# Reshaping a minibinder against a phage tail assembly protein

The starting design was a helical minibinder of 93 residues, seated against a mostly helical patch of a phage tail assembly protein from Rhizobium leguminosarum.

The target, possibly one domain of that protein: MITYQLSKPVEHGGHTYQNLSFRAPETGDLIAAEQFKGQISQTVAMLAMMSDVPLPAFKRVPLRELYQIMELTKDFLGNALATTGD

The starting design: SFLFNDSIPIEVTDEDIKALRSMLFALLKMGLLEDFLNLFTEEEAREIRRRMRSPEFQRFARRLLRGEPSEEDRRFLQFMLRMLRAAEERYQN

Backbone model:
Amino acid sequence: MITYQLSKPVEHGGHTYQNLSFRAPETGDLIAAEQFKGQISQTVAMLAMMSDVPLPAFKRVPLRELYQIMELTKDFLGNALATTGD
Amino acid sequence: SFLFNDSIPIEVTDEDIKALRSMLFALLKMGLLEDFLNLFTEEEAREIRRRMRSPEFQRFARRLLRGEPSEEDRRFLQFMLRMLRAAEERYQN
């Protein structure tokens, strides 16, 4: 379990997301992510599912923090996305 | 283009440097460069690639990934921050 605190909360659907927890990815996450075009979109979909944050809410995470999250979760994502990124 | 106008100074804070290191890691070590460049026009992507291929940029990248950027790296940090800001605007739209 990897954790990350957003610098500012994200509001979506009456919920507030600030302290994110990422589990290791599962096969279903990989399959669902393959439906998105582009590696950034696939990565965002993976992270949203791994954190149980709705994709629309996760899309509001600032890009600079997305890169920080990607680096933090690199061992989870590197193994999983190597098979989907071409 | 404003993106490549090195004569316009911008301030680069320590927090910016941290974000730029993570961005550079994603682009170079996680294979996200081509997808990142899709946020830009073909002309913009071509110039970004040209700058990132230079030996000077490659030395800067190694220093930044180690967390040790030098004074000489100021223009590259500014360039990367302009890229990040442009990408943030285009990603949100």
């Amino acid at each position: 379990m990897i954790t990350y605190q957003l610098s500012k909360p994200v509001e979506h659907g009456g919920h507030t997301y600030q302290n994110l927890s990422f589990r290791a990815p599962e096969t279903g996450d990989l399959i669902a992510a393959e439906q998105f075009k582009g590696q950034i979109s696939q990565t965002v979909a993976m992270l949203a599912m791994m954190s149980d944050v709705p994709l629309p809410a996760f899309k509001r995470v600032p890009l600079r923090e997305l890169y920080q999250i990607m680096e933090l979760t690199k061992d989870f994502l590197g193994n999983a996305l190597a098979t989907t990124g071409d | 283009s404003f993106l490549f106008n090195d004569s316009i100074p911008i301030e680069v804070t320590d927090e910016d440097i941290k974000a730029l290191r993570s961005m550079l890691f994603a682009l170079l070590k996680m294979g996200l460069l081509e997808d990142f460049l899709n946020l830009f026009t073909e002309e913009e992507a071509r110039e970004i690639r040209r700058r990132m291929r230079s030996p000077e940029f490659q030395r800067f990248a190694r220093r930044l990934l180690r967390g040790e950027p030098s004074e000489e790296d100021r223009r590259f940090l500014q360039f990367m921050l302009r890229m990040l800001r442009a990408a943030e605007e285009r990603y949100q739209n």

Three binder helices made the contact. Helix 1 ran along the target from Arg64 past Tyr67 and Glu71 to Leu77. Helix 2 met the target's Gln39, Ile40 and Met70, while helix 5 leaned on its Leu63, Arg64 and Tyr67.

All structures and binding effects here came from computation, not experiment. Each round made replacements in the best design so far, the incumbent, and was judged against it.

## 1. L32F

Leu32, in binder helix 2, rested against the target's Gln39 and Met70. With phenylalanine there, the design ranked higher and became the incumbent. Phe32 kept both neighbours and also reached Ile40 and Thr43, so the broader ring probably filled this largely nonpolar patch more completely.

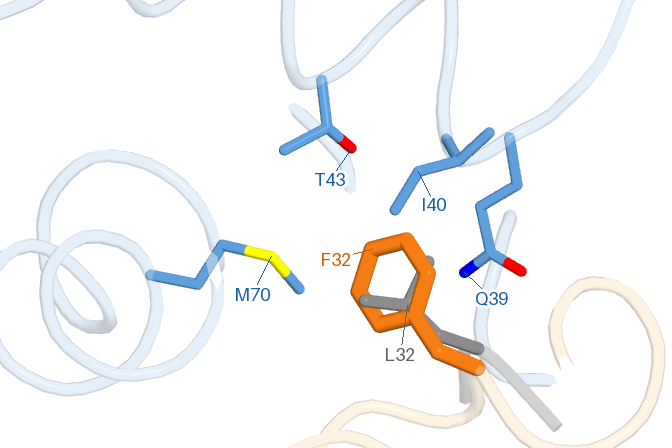
L32F, with the old side chain in gray, the new one in orange, and target Gln39, Ile40, Thr43 and Met70 in blue. Throughout, dashed lines are the polar contacts of just the one model drawn; only those that persist from model to model count as bonds in the text.

## 2. Q92N

Gln92, in binder helix 5, had no lasting contact with the target. The predicted effect of shortening it was about neutral, and the incumbent stayed. Asn92 found no partner either, which likely explains the indifference.

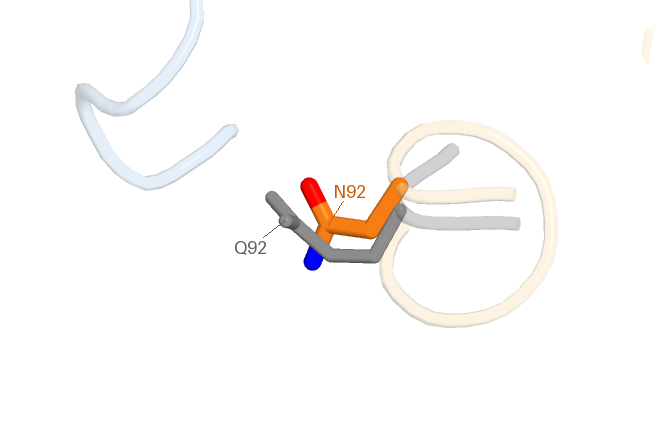
Q92N, with no target residue near enough to draw.

## 3. F25D

Phe25, in binder helix 1, lay across the target's Glu71 and Lys74. Aspartate made a far poorer predicted binder, even though it formed a salt bridge with Lys74. Charged side chains also have nonpolar stems, and covering those with a ring was probably worth more than an exposed charge pair.

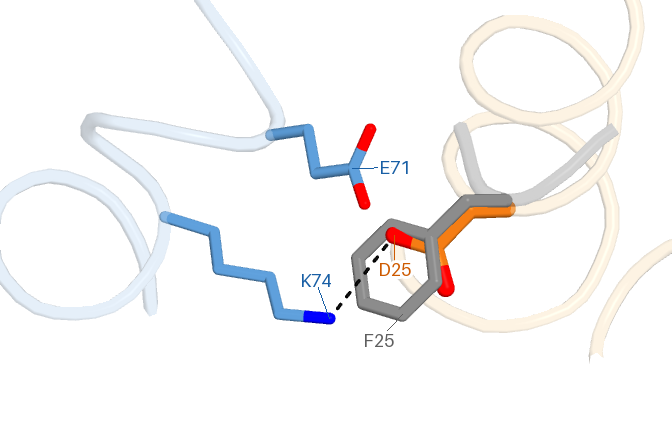
F25D beside target Glu71 and Lys74.

## 4. A19S+M30E

In binder helix 1, Ala19 touched the target's Arg64, and Met30 its Met70 and Lys74. The double replacement ranked far lower. Ser19 hydrogen-bonded to target Gln68, while Glu30 only grazed Gln39. Trading methionine's nonpolar packing for a charge was a plausible cause, but neither replacement was tested alone.

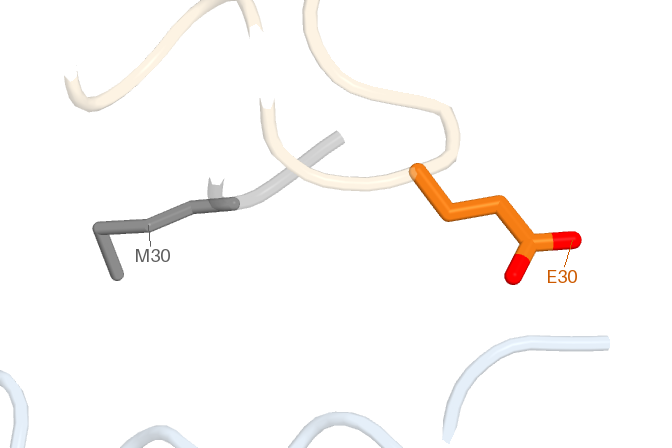
M30E, with the old binder laid onto the new pose and no target residue near enough to draw.

## 5. E71D+L84Q

The binder's own Glu71, in helix 5, made no steady target contact, while Leu84 on that helix touched the target's Arg64. The predicted effect was strongly negative. Asp71 remained uninvolved and Gln84 still met Arg64, but binder Glu88 lost its salt bridge to that arginine and made new contacts with target Pro62 and the Leu63 backbone. The pair may have unsettled the seating of helix 5.

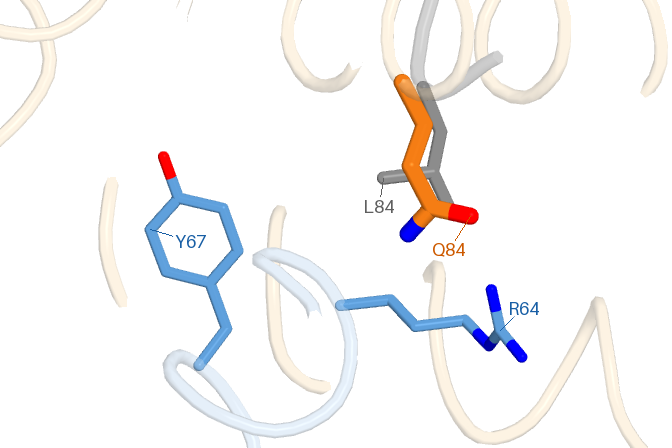
L84Q near target Arg64 and Tyr67.

## 6. F25M+F32P

Two binder rings were replaced here: Phe25, which covered target Glu71 and Lys74, and Phe32, which met Gln39, Ile40, Thr43 and Met70. The design ranked far lower and could not be placed reliably on the target. Proline lacks a backbone amide hydrogen and may have disturbed helix 2, though losing either ring could also have mattered.

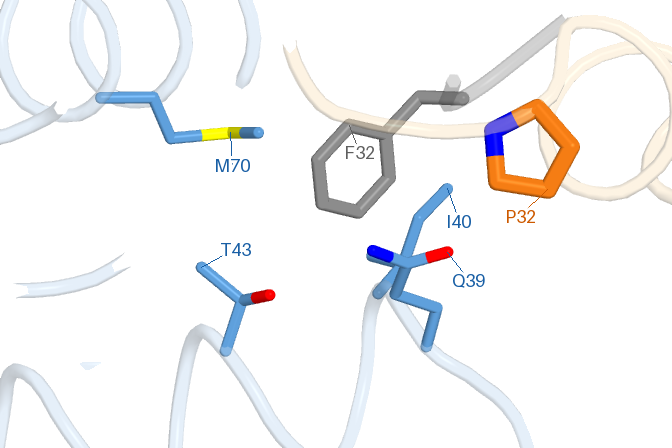
F32P with target Gln39, Ile40, Thr43 and Met70.

## 7. D14E+F32I

Binder Asp14, in helix 1, had no regular partner, whereas Phe32 occupied the patch between target Gln39 and Met70. Together, these replacements were expected to reduce affinity sharply. Glu14 stayed out of contact. Ile32 touched target Ile40, Tyr67 and Met70 but missed Gln39 and Thr43, suggesting that a short, branched side chain could not span the same surface as the ring.

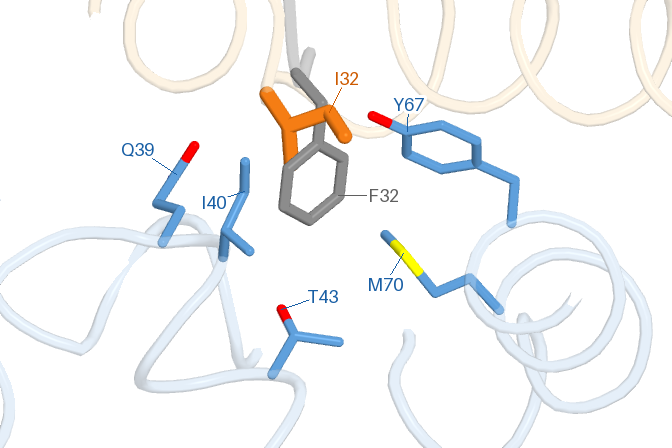
F32I among target Gln39, Ile40, Thr43, Tyr67 and Met70.

## 8. S22K

Ser22, in binder helix 1, nestled against the target's Tyr67 and Gln68 and hydrogen-bonded to Glu71. Lysine gave a much poorer predicted binder, with no dependable binding geometry. Despite the nearby negative charge, there was probably too little room for so long a side chain.

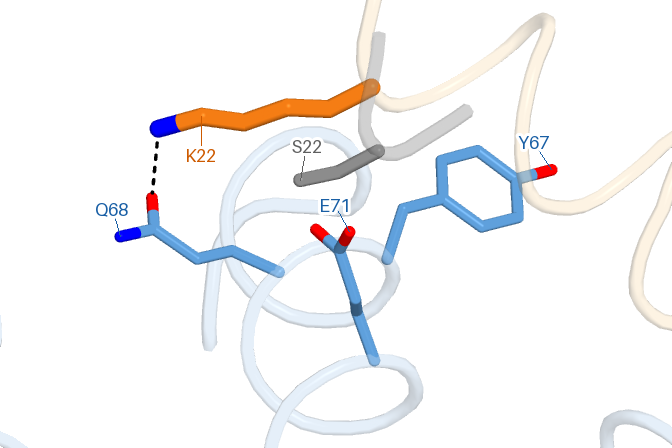
S22K with target Tyr67, Gln68 and Glu71.

## 9. D16N+M30F

In binder helix 1, Asp16 formed a salt bridge with target Arg64, and Met30 lay against Met70 and Lys74. This pair ranked far below the incumbent, and the pose was too uncertain to read contacts from. The lost charge, a rigid ring in place of a flexible chain, or both could have been responsible.

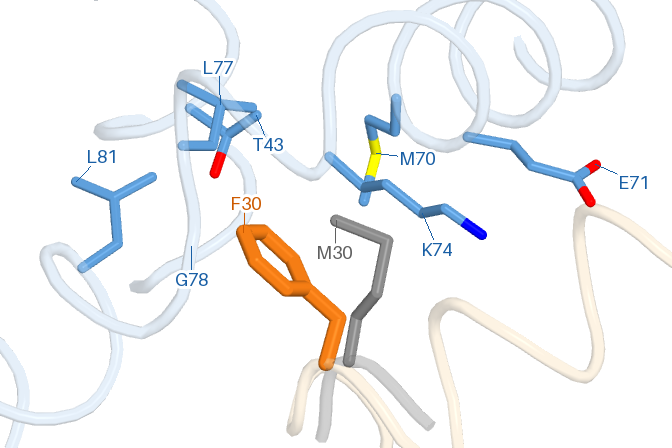
M30F amid target residues including Met70, Lys74 and Leu77.

## 10. E88V

Glu88, in binder helix 5, touched the target's Leu63 and formed a salt bridge with Arg64. Valine had a large negative predicted effect, and no trustworthy pose emerged. It offered neither the reach nor the charge of glutamate, suggesting that the link to Arg64 helped anchor this helix.

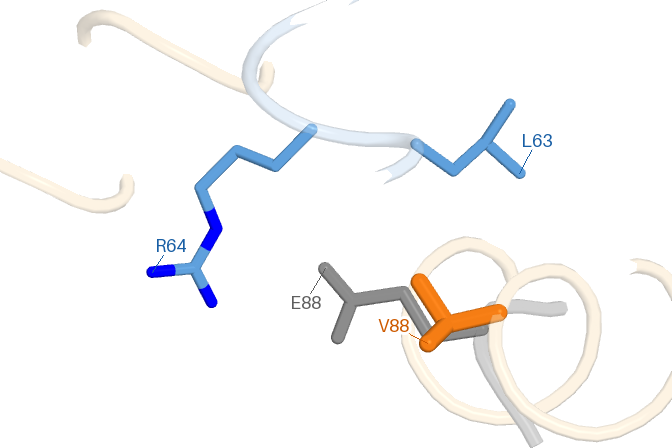
E88V next to target Leu63 and Arg64.

## 11. D35Y+Y91W

Asp35, in binder helix 2, hydrogen-bonded to the backbone of target Gln39 and Ile40, while Tyr91 in helix 5 leaned on Leu63. Enlarging both was expected to reduce affinity greatly, and the binder's placement became uncertain. A small carboxylate suits backbone amides at the start of a helix, so losing Asp35 was a likely cost, although Trp91 may have contributed.

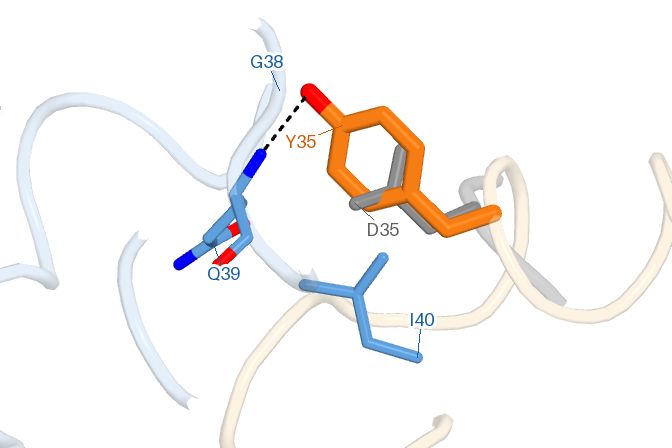
D35Y with target Gly38, Gln39 and Ile40.

## 12. F36H

Phe36, in binder helix 2, only brushed the target's Tyr67. Histidine made a better predicted binder and joined L32F in the incumbent. His36 both pressed against Tyr67 and hydrogen-bonded to it. The gain probably came from keeping a flat ring while adding a polar partner for the tyrosine.

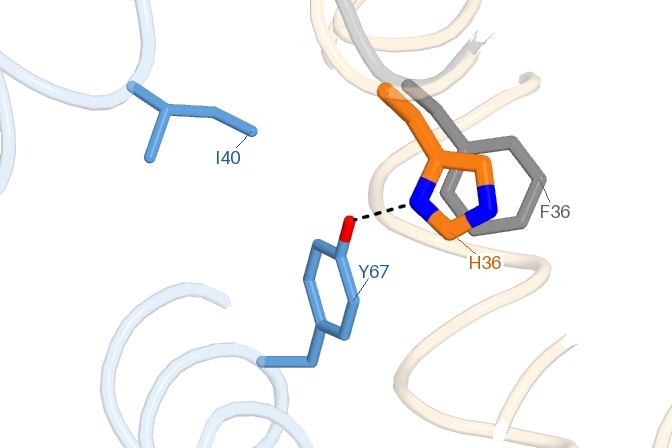
F36H beside target Ile40 and Tyr67.

## 13. Y91V

Binder Tyr91, which rested on target Leu63, was now replaced alone. The design ranked lower. Val91 made no lasting contact, presumably because it was too short to reach that nonpolar surface.

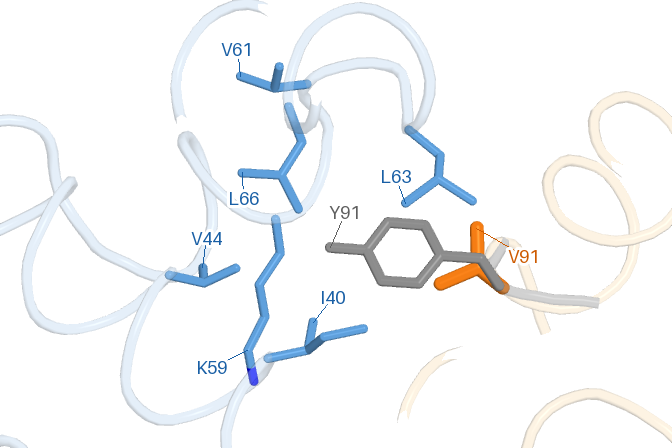
Y91V with target Leu63 and neighbours including Val61 and Leu66.

## 14. A26W+R85E

Ala26, in binder helix 1, sat against target Tyr67, and Arg85 in helix 5 lay near the similarly charged target Arg64. The combination was a far poorer predicted binder. Glu85 did form a salt bridge with Arg64, and Trp26 spread over target Tyr67, Met70, Glu71, Lys74 and Leu77. But binder Met30 lost Met70 and Lys74, and Phe32 lost Thr43, so the tryptophan probably crowded out packing that already fitted.

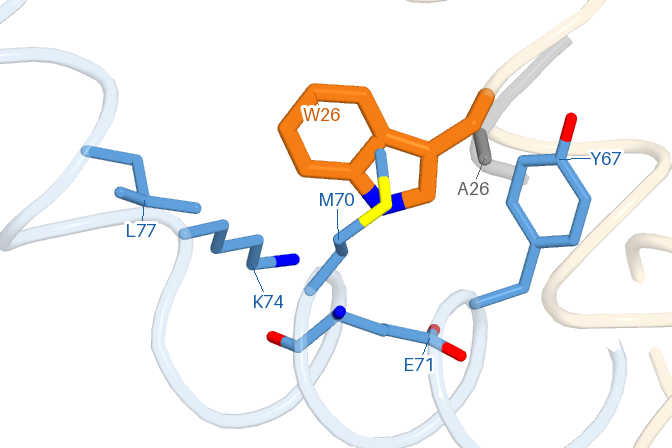
A26W with target Tyr67, Met70, Glu71, Lys74 and Leu77.

## 15. R21N+F25R

In binder helix 1, Arg21 formed a salt bridge with target Glu71, while Phe25 covered that residue and Lys74. The predicted effect of replacing both was negative. Asn21 fell out of contact, Arg25 scarcely reached Glu71, and binder Ser22 lost its hydrogen bond to it. Moving the positive charge one turn along apparently loosened the whole cluster.

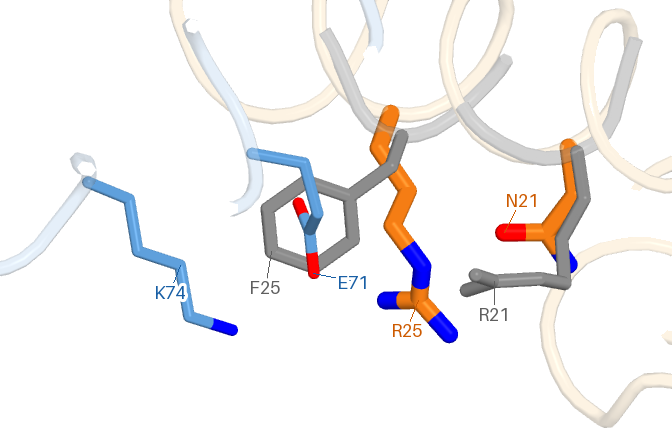
R21N+F25R near target Glu71 and Lys74.

## 16. E15D

Glu15, in binder helix 1, had no consistent target partner. With aspartate the design ranked about level, and the incumbent was retained. Asp15 kept the charge and likewise made no steady contact, so the interface probably saw little difference.

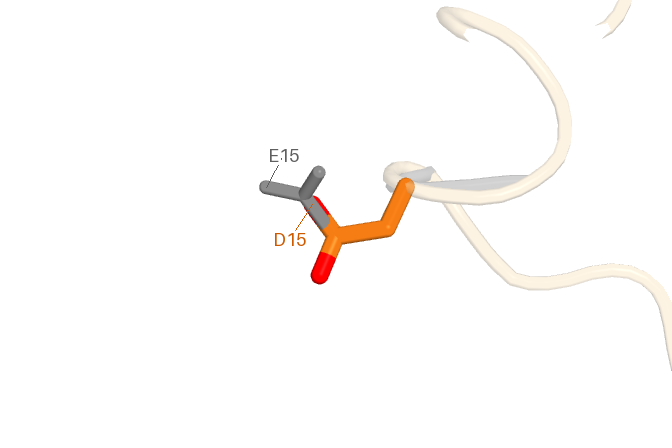
E15D, with no target residue within drawing distance.

## 17. F25L+L39Q

Binder Phe25 spanned target Glu71 and Lys74, and Leu39 in helix 2 just skimmed Leu63. These replacements were expected to reduce affinity. Leu25 held only Glu71, and Gln39 of the binder found no steady partner. Binder Leu84 gained target Leu63, but Tyr91 lost it and Ala19 lost Arg64. Thinner packing overall was the likely reason, with neither replacement isolated.

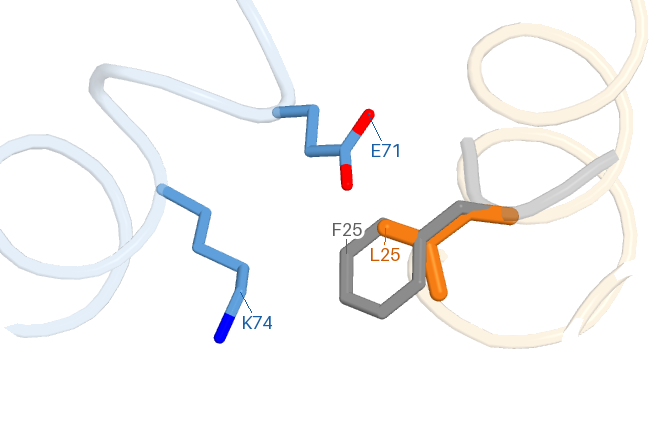
F25L beside target Glu71 and Lys74.

## 18. L39F+R85N

Binder Leu39 made only glancing contact with target Leu63, and binder Arg85 still faced the positive charge of Arg64. The design ranked higher, and both replacements entered the incumbent. Phe39 settled against target Ile40, while Asn85 hydrogen-bonded to Arg64. Added nonpolar packing and relief of charge repulsion may each have helped, but their shares could not be separated.

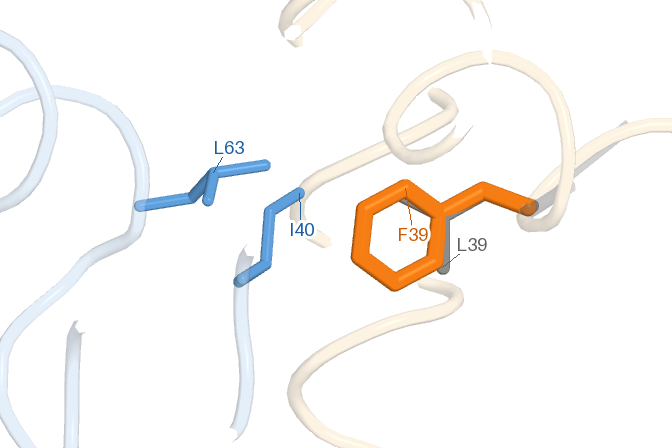
L39F with target Ile40 and Leu63.

## The final design and what the target wants

The best design came from round 18 and carried L32F+F36H+L39F+R85N. It ranked far higher than the start, and its interface was predicted with confidence.

Its sequence: SFLFNDSIPIEVTDEDIKALRSMLFALLKMGFLEDHLNFFTEEEAREIRRRMRSPEFQRFARRLLRGEPSEEDRRFLQFMLRMLNAAEERYQN

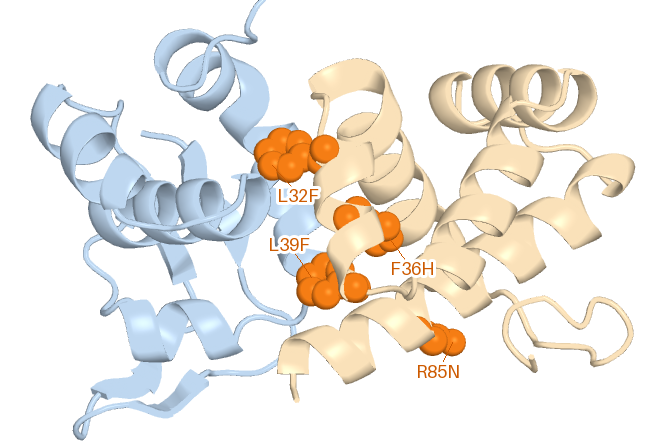
The final complex, with the target in pale blue, the binder in pale orange, and side chains changed from the start as orange spheres.

On binder helix 2, the predictions favored rings: phenylalanine at 32 for the patch around target Ile40, Thr43 and Met70, and a hydrogen-bonding histidine at 36 for Tyr67. Phenylalanine at 39 was favored jointly with Asn85. Asp35 held the target backbone at Gln39 and Ile40 and appeared worth keeping.

Around the target's Arg64, they favored acidic or neutral polar partners, namely binder Asp16, Glu88 and Asn85, with Ala19 and Leu84 supplying nonpolar contact. Binder position 91 needed enough reach to meet target Leu63, as tyrosine had.

Along binder helix 1, they favored small residues at 22 and 26 against target Tyr67, arginine at 21 for Glu71, a ring at 25 over Glu71 and Lys74, and flexible methionine at 30 against Met70. Several of these preferences rested only on paired replacements and were correspondingly less certain.

The predictions argued against bulk where helix 1 approached closely, proline or isoleucine at 32, loss of the acid at 88, and charges in place of nonpolar packing. A new salt bridge did not rescue designs that gave up packing they already had.